The target is the bacterial DNA-invertase Hin: MRIGYARVSTQEQETRAQLDALSKAGVELIHEEKRSGAILRRPVLDKLLRNLKRGDTLVVYKLDRIARSLKHLLSIIERLQDRGADFESLTEHIDTNTPAGRLMLQMLGAFA

The starting binder is a nanobody: QVQLQESGGGLVQAGGSLRLSCAASRSLSGNVDLNWYRQPPGMQRELVATILSNGSTNYADSVKGRFTISRDRARNTVYLQMNSLKPEDTGVYYCNAYERFPALGYIYLYWGQGTQVTVSS

A model of the two together, with the target as the first chain:
């Protein structure tokens, strides 16, 4: 299943572009995290990562929607792989369903 | 869970009008945005018109002033009135809905099957 994660803002145009891209990418369900105030926790993302199933693909508009650093991104990808799930970033064109995407992540992991 | 079915497409001469309909298989929640997209031949799908849950509408610049989106909540139907049609408006028109469930943090995305609109010169 292609499951989206969106982190929305108060700016409608930015949120609309994110949802449009996810919809066109064949996502049928989006887990939405509100970015507001002083709260930096991401309980929706944490719950989503715990509940992903084998064969699922997590789809995001941009990498900065799920990760604050390369090390953080790689830890999320490892958690997905442990569950048999894949990852796709639409703007950066990263897709762990492809050999090229997997190789890119192996190279980035060697750097860290 | 929600099926969207478009109708009203067809062949029309330039300058003519068509009204597209999209019926939902059930009553949608009050927090739903309804959209019309189109896919011109050989091109990517593009957003044409939106009606938000609060009734606000938005249009692509290419159709502004010619197309009108509206909804009938009692019939679970959204309409696209297309006036002053041009050959450039030719394409498959898709109904699309974003149904939000804020308490759960979910947005469900639904697509219709599409209806062909062909505008001849």
């Amino acid at each position: 299943m292609r499951i989206g994660y969106a982190r929305v803002s108060t700016q409608e145009q930015e949120t609309r572009a994110q949802l449009d891209a996810l919809s066109k990418a064949g996502v049928e369900l989006i887990h939405e995290e509100k970015r507001s105030g002083a709260i930096l926790r991401r309980p929706v993302l944490d719950k989503l990562l715990r509940n992903l199933k084998r064969g699922d693909t997590l789809v995001v508009y941009k990498l900065d929607r799920i990760a604050r650093s390369l090390k953080h991104l790689l830890s999320i990808i490892e958690r997905l792989q442990d569950r048999g799930a894949d990852f796709e970033s639409l703007t950066e064109h990263i897709d762990t369903n492809t050999p090229a995407g997997r190789l890119m992540l192996q190279m980035l992991g060697a750097f860290a | 869970q929600v099926q969207l079915q478009e109708s009203g497409g067809g062949l029309v001469q330039a300058g003519g009008s068509l009204r597209l309909s999209c019926a939902a298989s059930r009553s949608l929640s009050g927090n739903v945005d309804l959209n019309w997209y189109r896919q011109p031949p050989g091109m990517q799908r593009e957003l044409v018109a939106t009606i938000l849950s609060n009734g606000s509408t938005n249009y692509a610049d290419s159709v502004k002033g010619r197309f009108t989106i509206s909804r009938d909540r009692a019939r679970n139907t959204v309409y696209l009135q297309m006036n002053s049609l041009k050959p450039e408006d030719t394409g498959v028109y898709y109904c699309n809905a974003y149904e939000r469930f804020p308490a759960l943090g979910y947005i469900y995305l639904y697509w219709g099957q599409g209806t062909q609109v062909t505008v001849s010169s």

The structures and binding effects described here all come from computation, with nothing measured. Residues are numbered sequentially along each chain, without an antibody numbering scheme.

The site on Hin combines a helix, carrying R16, L19, D20, S23 and K24, with a strand running from L29 to E32. The binder's CDR3 loop lies along that strand, with G105, I107 and L109 making backbone hydrogen bonds to target E32, I30 and E28, respectively. Binder N96 and Y98 meet the helix, as do framework residues Y37, R45 and W111. Each trial mutates the best design so far, called the reference.

The first trial is Y108G. Carrying it, the binder is predicted to interact with Hin more weakly than the reference does. The tyrosine rests against target L29, while glycine only grazes E28. Glycine also makes a backbone more flexible, which may loosen a stretch that has to lie extended along the target.

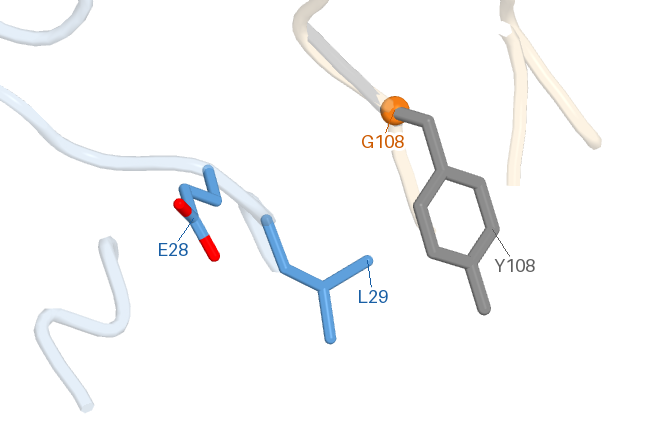
Y108G beside target E28 and L29, with the old side chain in gray, the new one in orange and target residues in blue. These views use one predicted model apiece and draw its polar contacts as dashes; the description keeps to bonds found in a majority of the models.

The variant with Y106I and L109V is predicted to bind more tightly than the reference. Binder I106 keeps the contact with target L29 but gives up H31. V109 lets go of target V27 while holding S23, E28, I30 and its backbone bond. A hydrogen bond to target S23 also passes from binder N96 to Y98. Both new residues are beta-branched and may favor the strand shape, though neither can be credited alone. This variant becomes the reference.

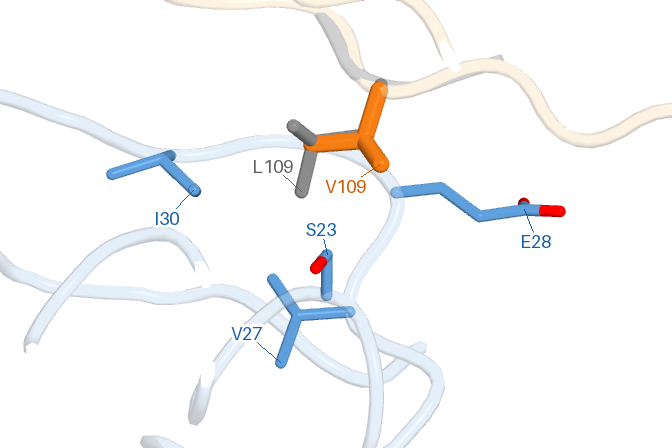
L109V among target S23, V27, E28 and I30.

With Y98L and R100I, the binder roughly keeps its computed affinity. Leucine still touches target L19 but loses the tyrosine's hydrogen bonds to the helix, and isoleucine cannot replace the arginine's salt bridge to target E32. The contacts do not explain why these losses cost so little. As with any tie, the reference stays.

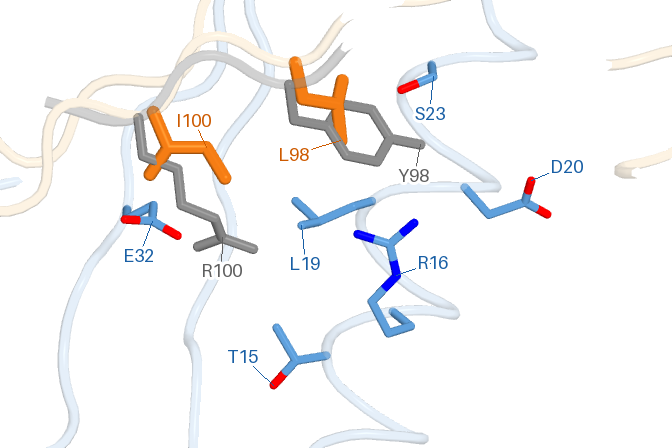
Y98L and R100I with target L19, S23, E32 and nearby helix residues.

Carrying R100N and I107H, the binder forms a weaker modelled interaction than the reference. The salt bridge to target E32 disappears, although histidine hydrogen-bonds to that glutamate and keeps the backbone bond to I30. Binder Y37 also loses its bond to target D20. A polar ring may suit the greasy target L19 less well than isoleucine does, but the two mutations cannot be separated here.

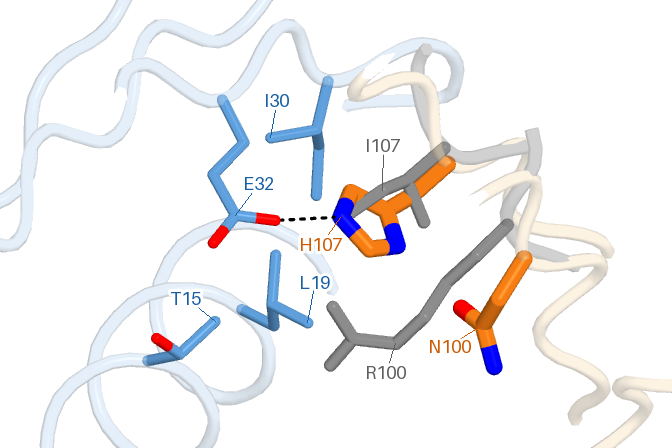
I107H and R100N near target T15, L19, I30 and E32.

The L52N variant, altered in CDR2, is expected to bind about as tightly as the reference. Leucine only brushes target E12, and asparagine only brushes E12 and R16, so there seems little to gain or lose.

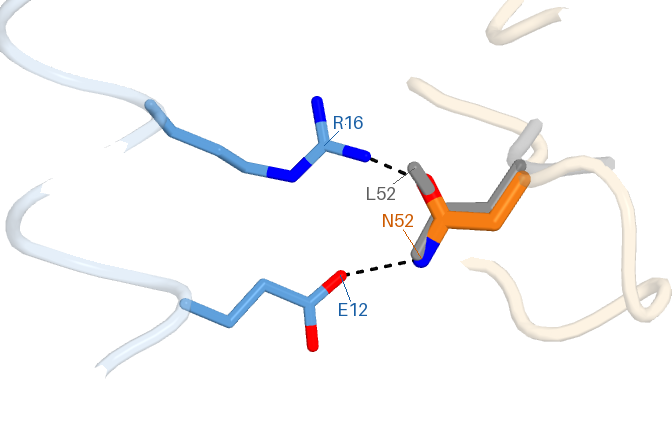
L52N next to target E12 and R16.

The variant pairing Y98Q with I106N loses predicted affinity. Glutamine keeps a hydrogen bond to target S23 but lacks the ring's packing against L19 and S23. Asparagine stays against target L29 and adds a hydrogen bond to H31. Together they suggest that polar bonds are a poor substitute for nonpolar contact here.

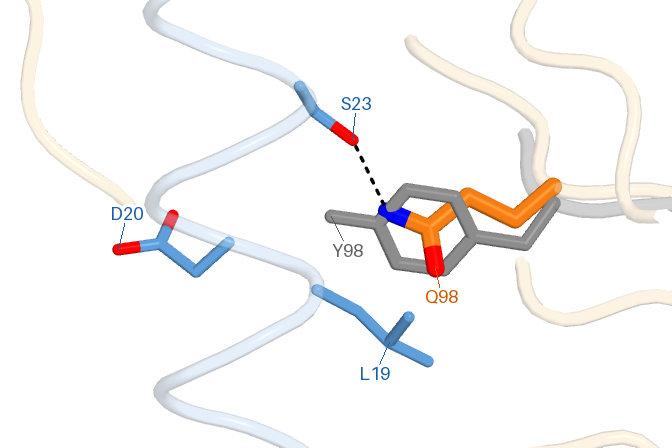
Y98Q facing target L19, D20 and S23.

With Y98F and I106R at those same positions, the computed interaction about matches that of the reference. Phenylalanine gives up the tyrosine's hydrogen bonds but still covers target L19 and S23, and arginine still leans on target L29, plausibly through its long carbon stem. The hydroxyl at binder position 98 appears dispensable.

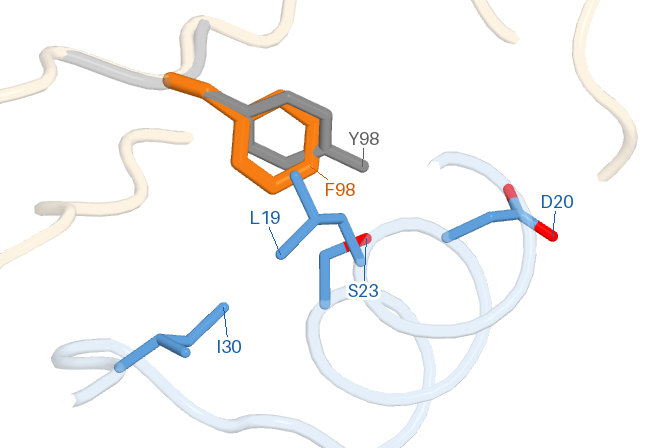
Y98F with target L19, D20, S23 and I30.

The Y98W variant is predicted to bind more tightly than the reference. Where tyrosine covers target L19 and S23, tryptophan spreads across R16, L19 and D20 and still hydrogen-bonds to S23. Binder L47 and T50 now meet target R16, and L52 meets target E12. This broader coverage of the helix probably outweighs the hydrogen bonds that binder R45 and W111 lose. W98 joins I106 and V109 in the reference.

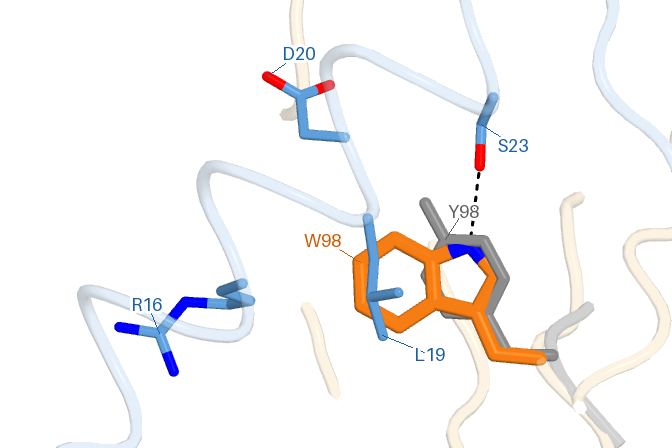
Y98W against target R16, L19, D20 and S23.

The Y108Q variant keeps about the same modelled affinity. Glutamine only skims target E28 and L29, so the tyrosine's fuller contact with L29 seems to contribute little.

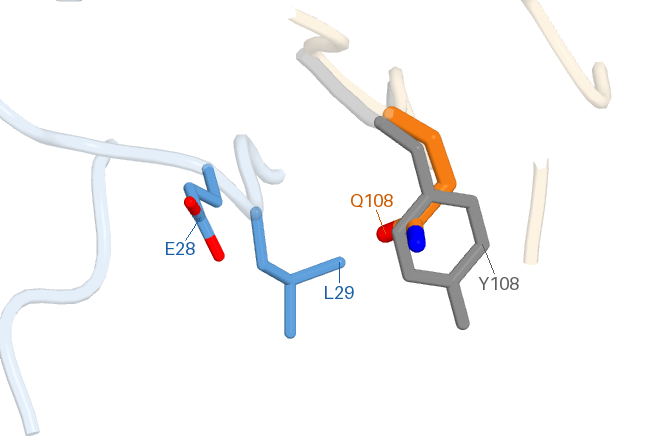
Y108Q beside target E28 and L29.

Carrying W98F and G105W, the binder has a weaker predicted interaction than the reference. The new W105 retains the backbone bond to target E32 and adds packing against E32, K34 and V44. F98, however, no longer reaches target R16 or D20, and binder L47, T50 and L52 lose contacts with the helix. The smaller ring at 98 is a likely cause.

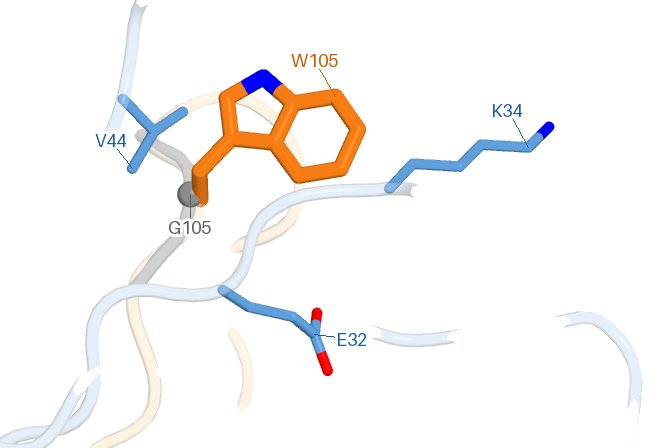
G105W near target E32, K34 and V44.

The G105L variant is computed to bind about as tightly as the reference. Leucine preserves glycine's backbone bond to target E32 and reaches K34 and V44. There appears to be room for a side chain here, but little reward for filling it.

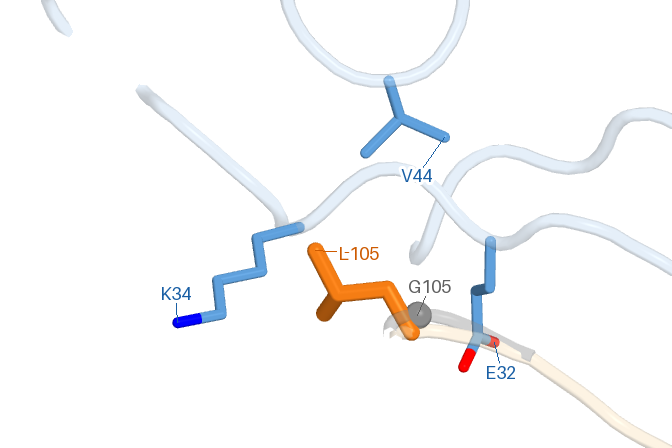
G105L near target E32, K34 and V44.

The W98K variant loses predicted affinity. Lysine still touches target L19 and bonds to S23, but the packing against R16 and D20 goes, along with helix contacts from binder L47, T50 and L52. A thin, flexible chain presumably cannot stand in for the broad ring.

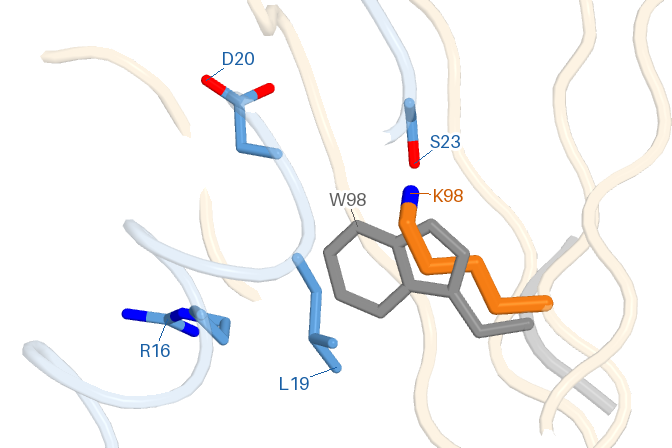
W98K facing target R16, L19, D20 and S23.

Carrying N58S and I106V, the binder forms a modelled interaction on a par with the reference. In CDR2, serine loses the asparagine's hydrogen bond to target R16 and hardly reaches it. Valine covers target L29 and H31, as isoleucine does in the current reference. That particular bond to R16 looks optional.

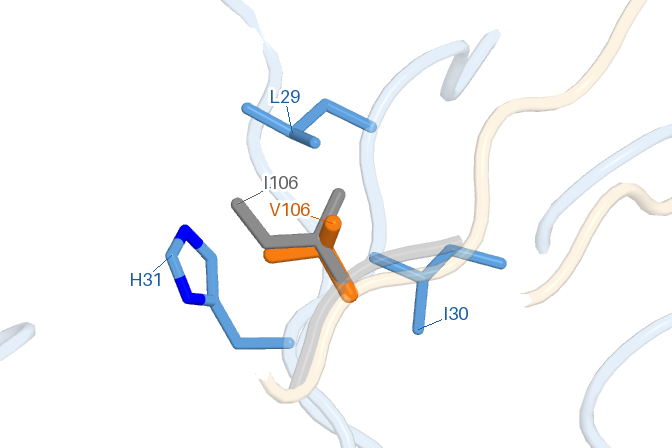
I106V along target L29, I30 and H31.

The variant with R100F and I107G is predicted to bind far less tightly than the reference. Phenylalanine touches target E32 but forms no salt bridge. Glycine keeps the backbone bond to target I30 but loses the isoleucine's packing against L19 and E32, and binder W98 slips off target R16. Since an earlier variant tolerates losing the salt bridge, the gap and added flexibility at 107 are the likelier cause, though no trial isolates them.

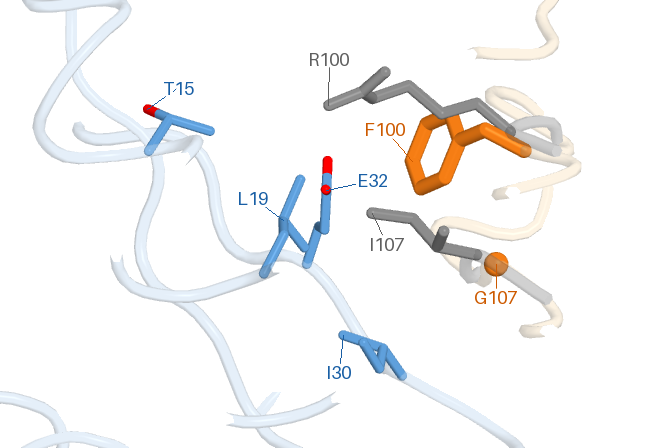
I107G and R100F near target T15, L19, I30 and E32.

The T50A variant roughly holds its expected affinity. In CDR2, alanine gives up most of the threonine's contact with target R16, but binder D33 gains a salt bridge to that arginine and N35 a hydrogen bond, which may compensate.

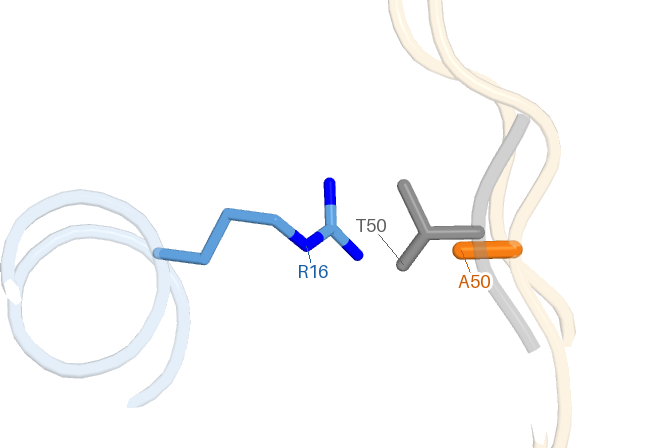
T50A beside target R16.

Carrying Y108A, the binder has a predicted interaction comparable to that of the reference. Like glycine in the first trial, alanine loses target L29 and only grazes E28. The different outcomes point to flexibility as glycine's problem, although the two trials start from different references.

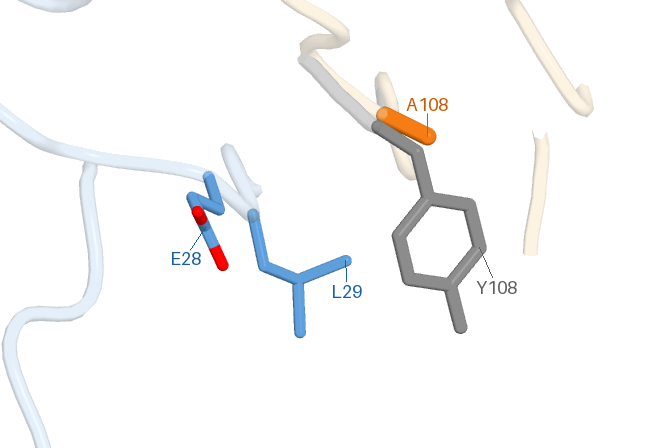
Y108A beside target E28 and L29.

The Y108V variant is modelled to bind about as tightly as the reference. Valine trades the ring's packing against target L29 for light contact with E28 and L29, again suggesting that this position needs no large side chain.

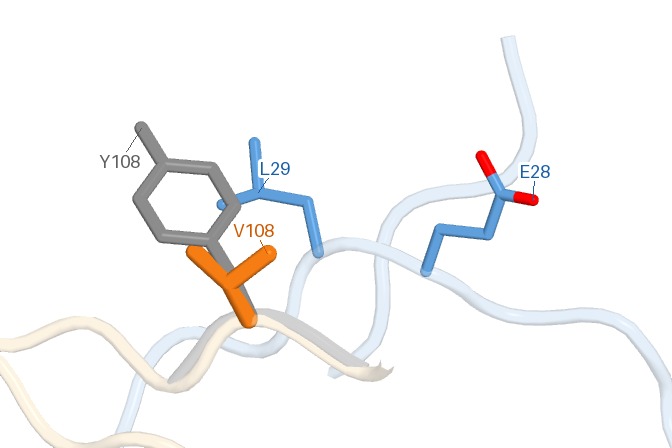
Y108V beside target E28 and L29.

The best design carries Y98W, Y106I and L109V. Its interface is modelled with confidence, and it is predicted to bind far better than the starting nanobody.

Its sequence is: QVQLQESGGGLVQAGGSLRLSCAASRSLSGNVDLNWYRQPPGMQRELVATILSNGSTNYADSVKGRFTISRDRARNTVYLQMNSLKPEDTGVYYCNAWERFPALGIIYVYWGQGTQVTVSS

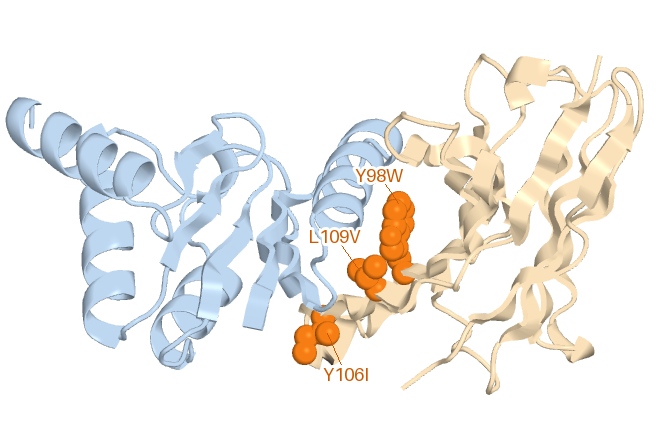
The whole final complex, with Hin in pale blue, the binder in pale orange and the mutated side chains as orange spheres.

The predictions favor a binder that pairs its CDR3 backbone with Hin's E28, I30 and E32 while covering the neighboring helix. Of the residues tried at binder position 98, tryptophan does best, spanning target R16, L19 and D20. Isoleucine at 107 appears worth keeping against target L19, and compact, beta-branched nonpolar residues at 106 and 109 are favored as a pair. Binder positions 50, 52, 58, 105 and 108 each accept some substitution without clear gain. The predictions argue against glycine at 108 and smaller or polar replacements for W98. On the less direct evidence of paired mutations, they also argue against putting glycine or histidine at 107 while giving up the salt bridge from R100 to target E32.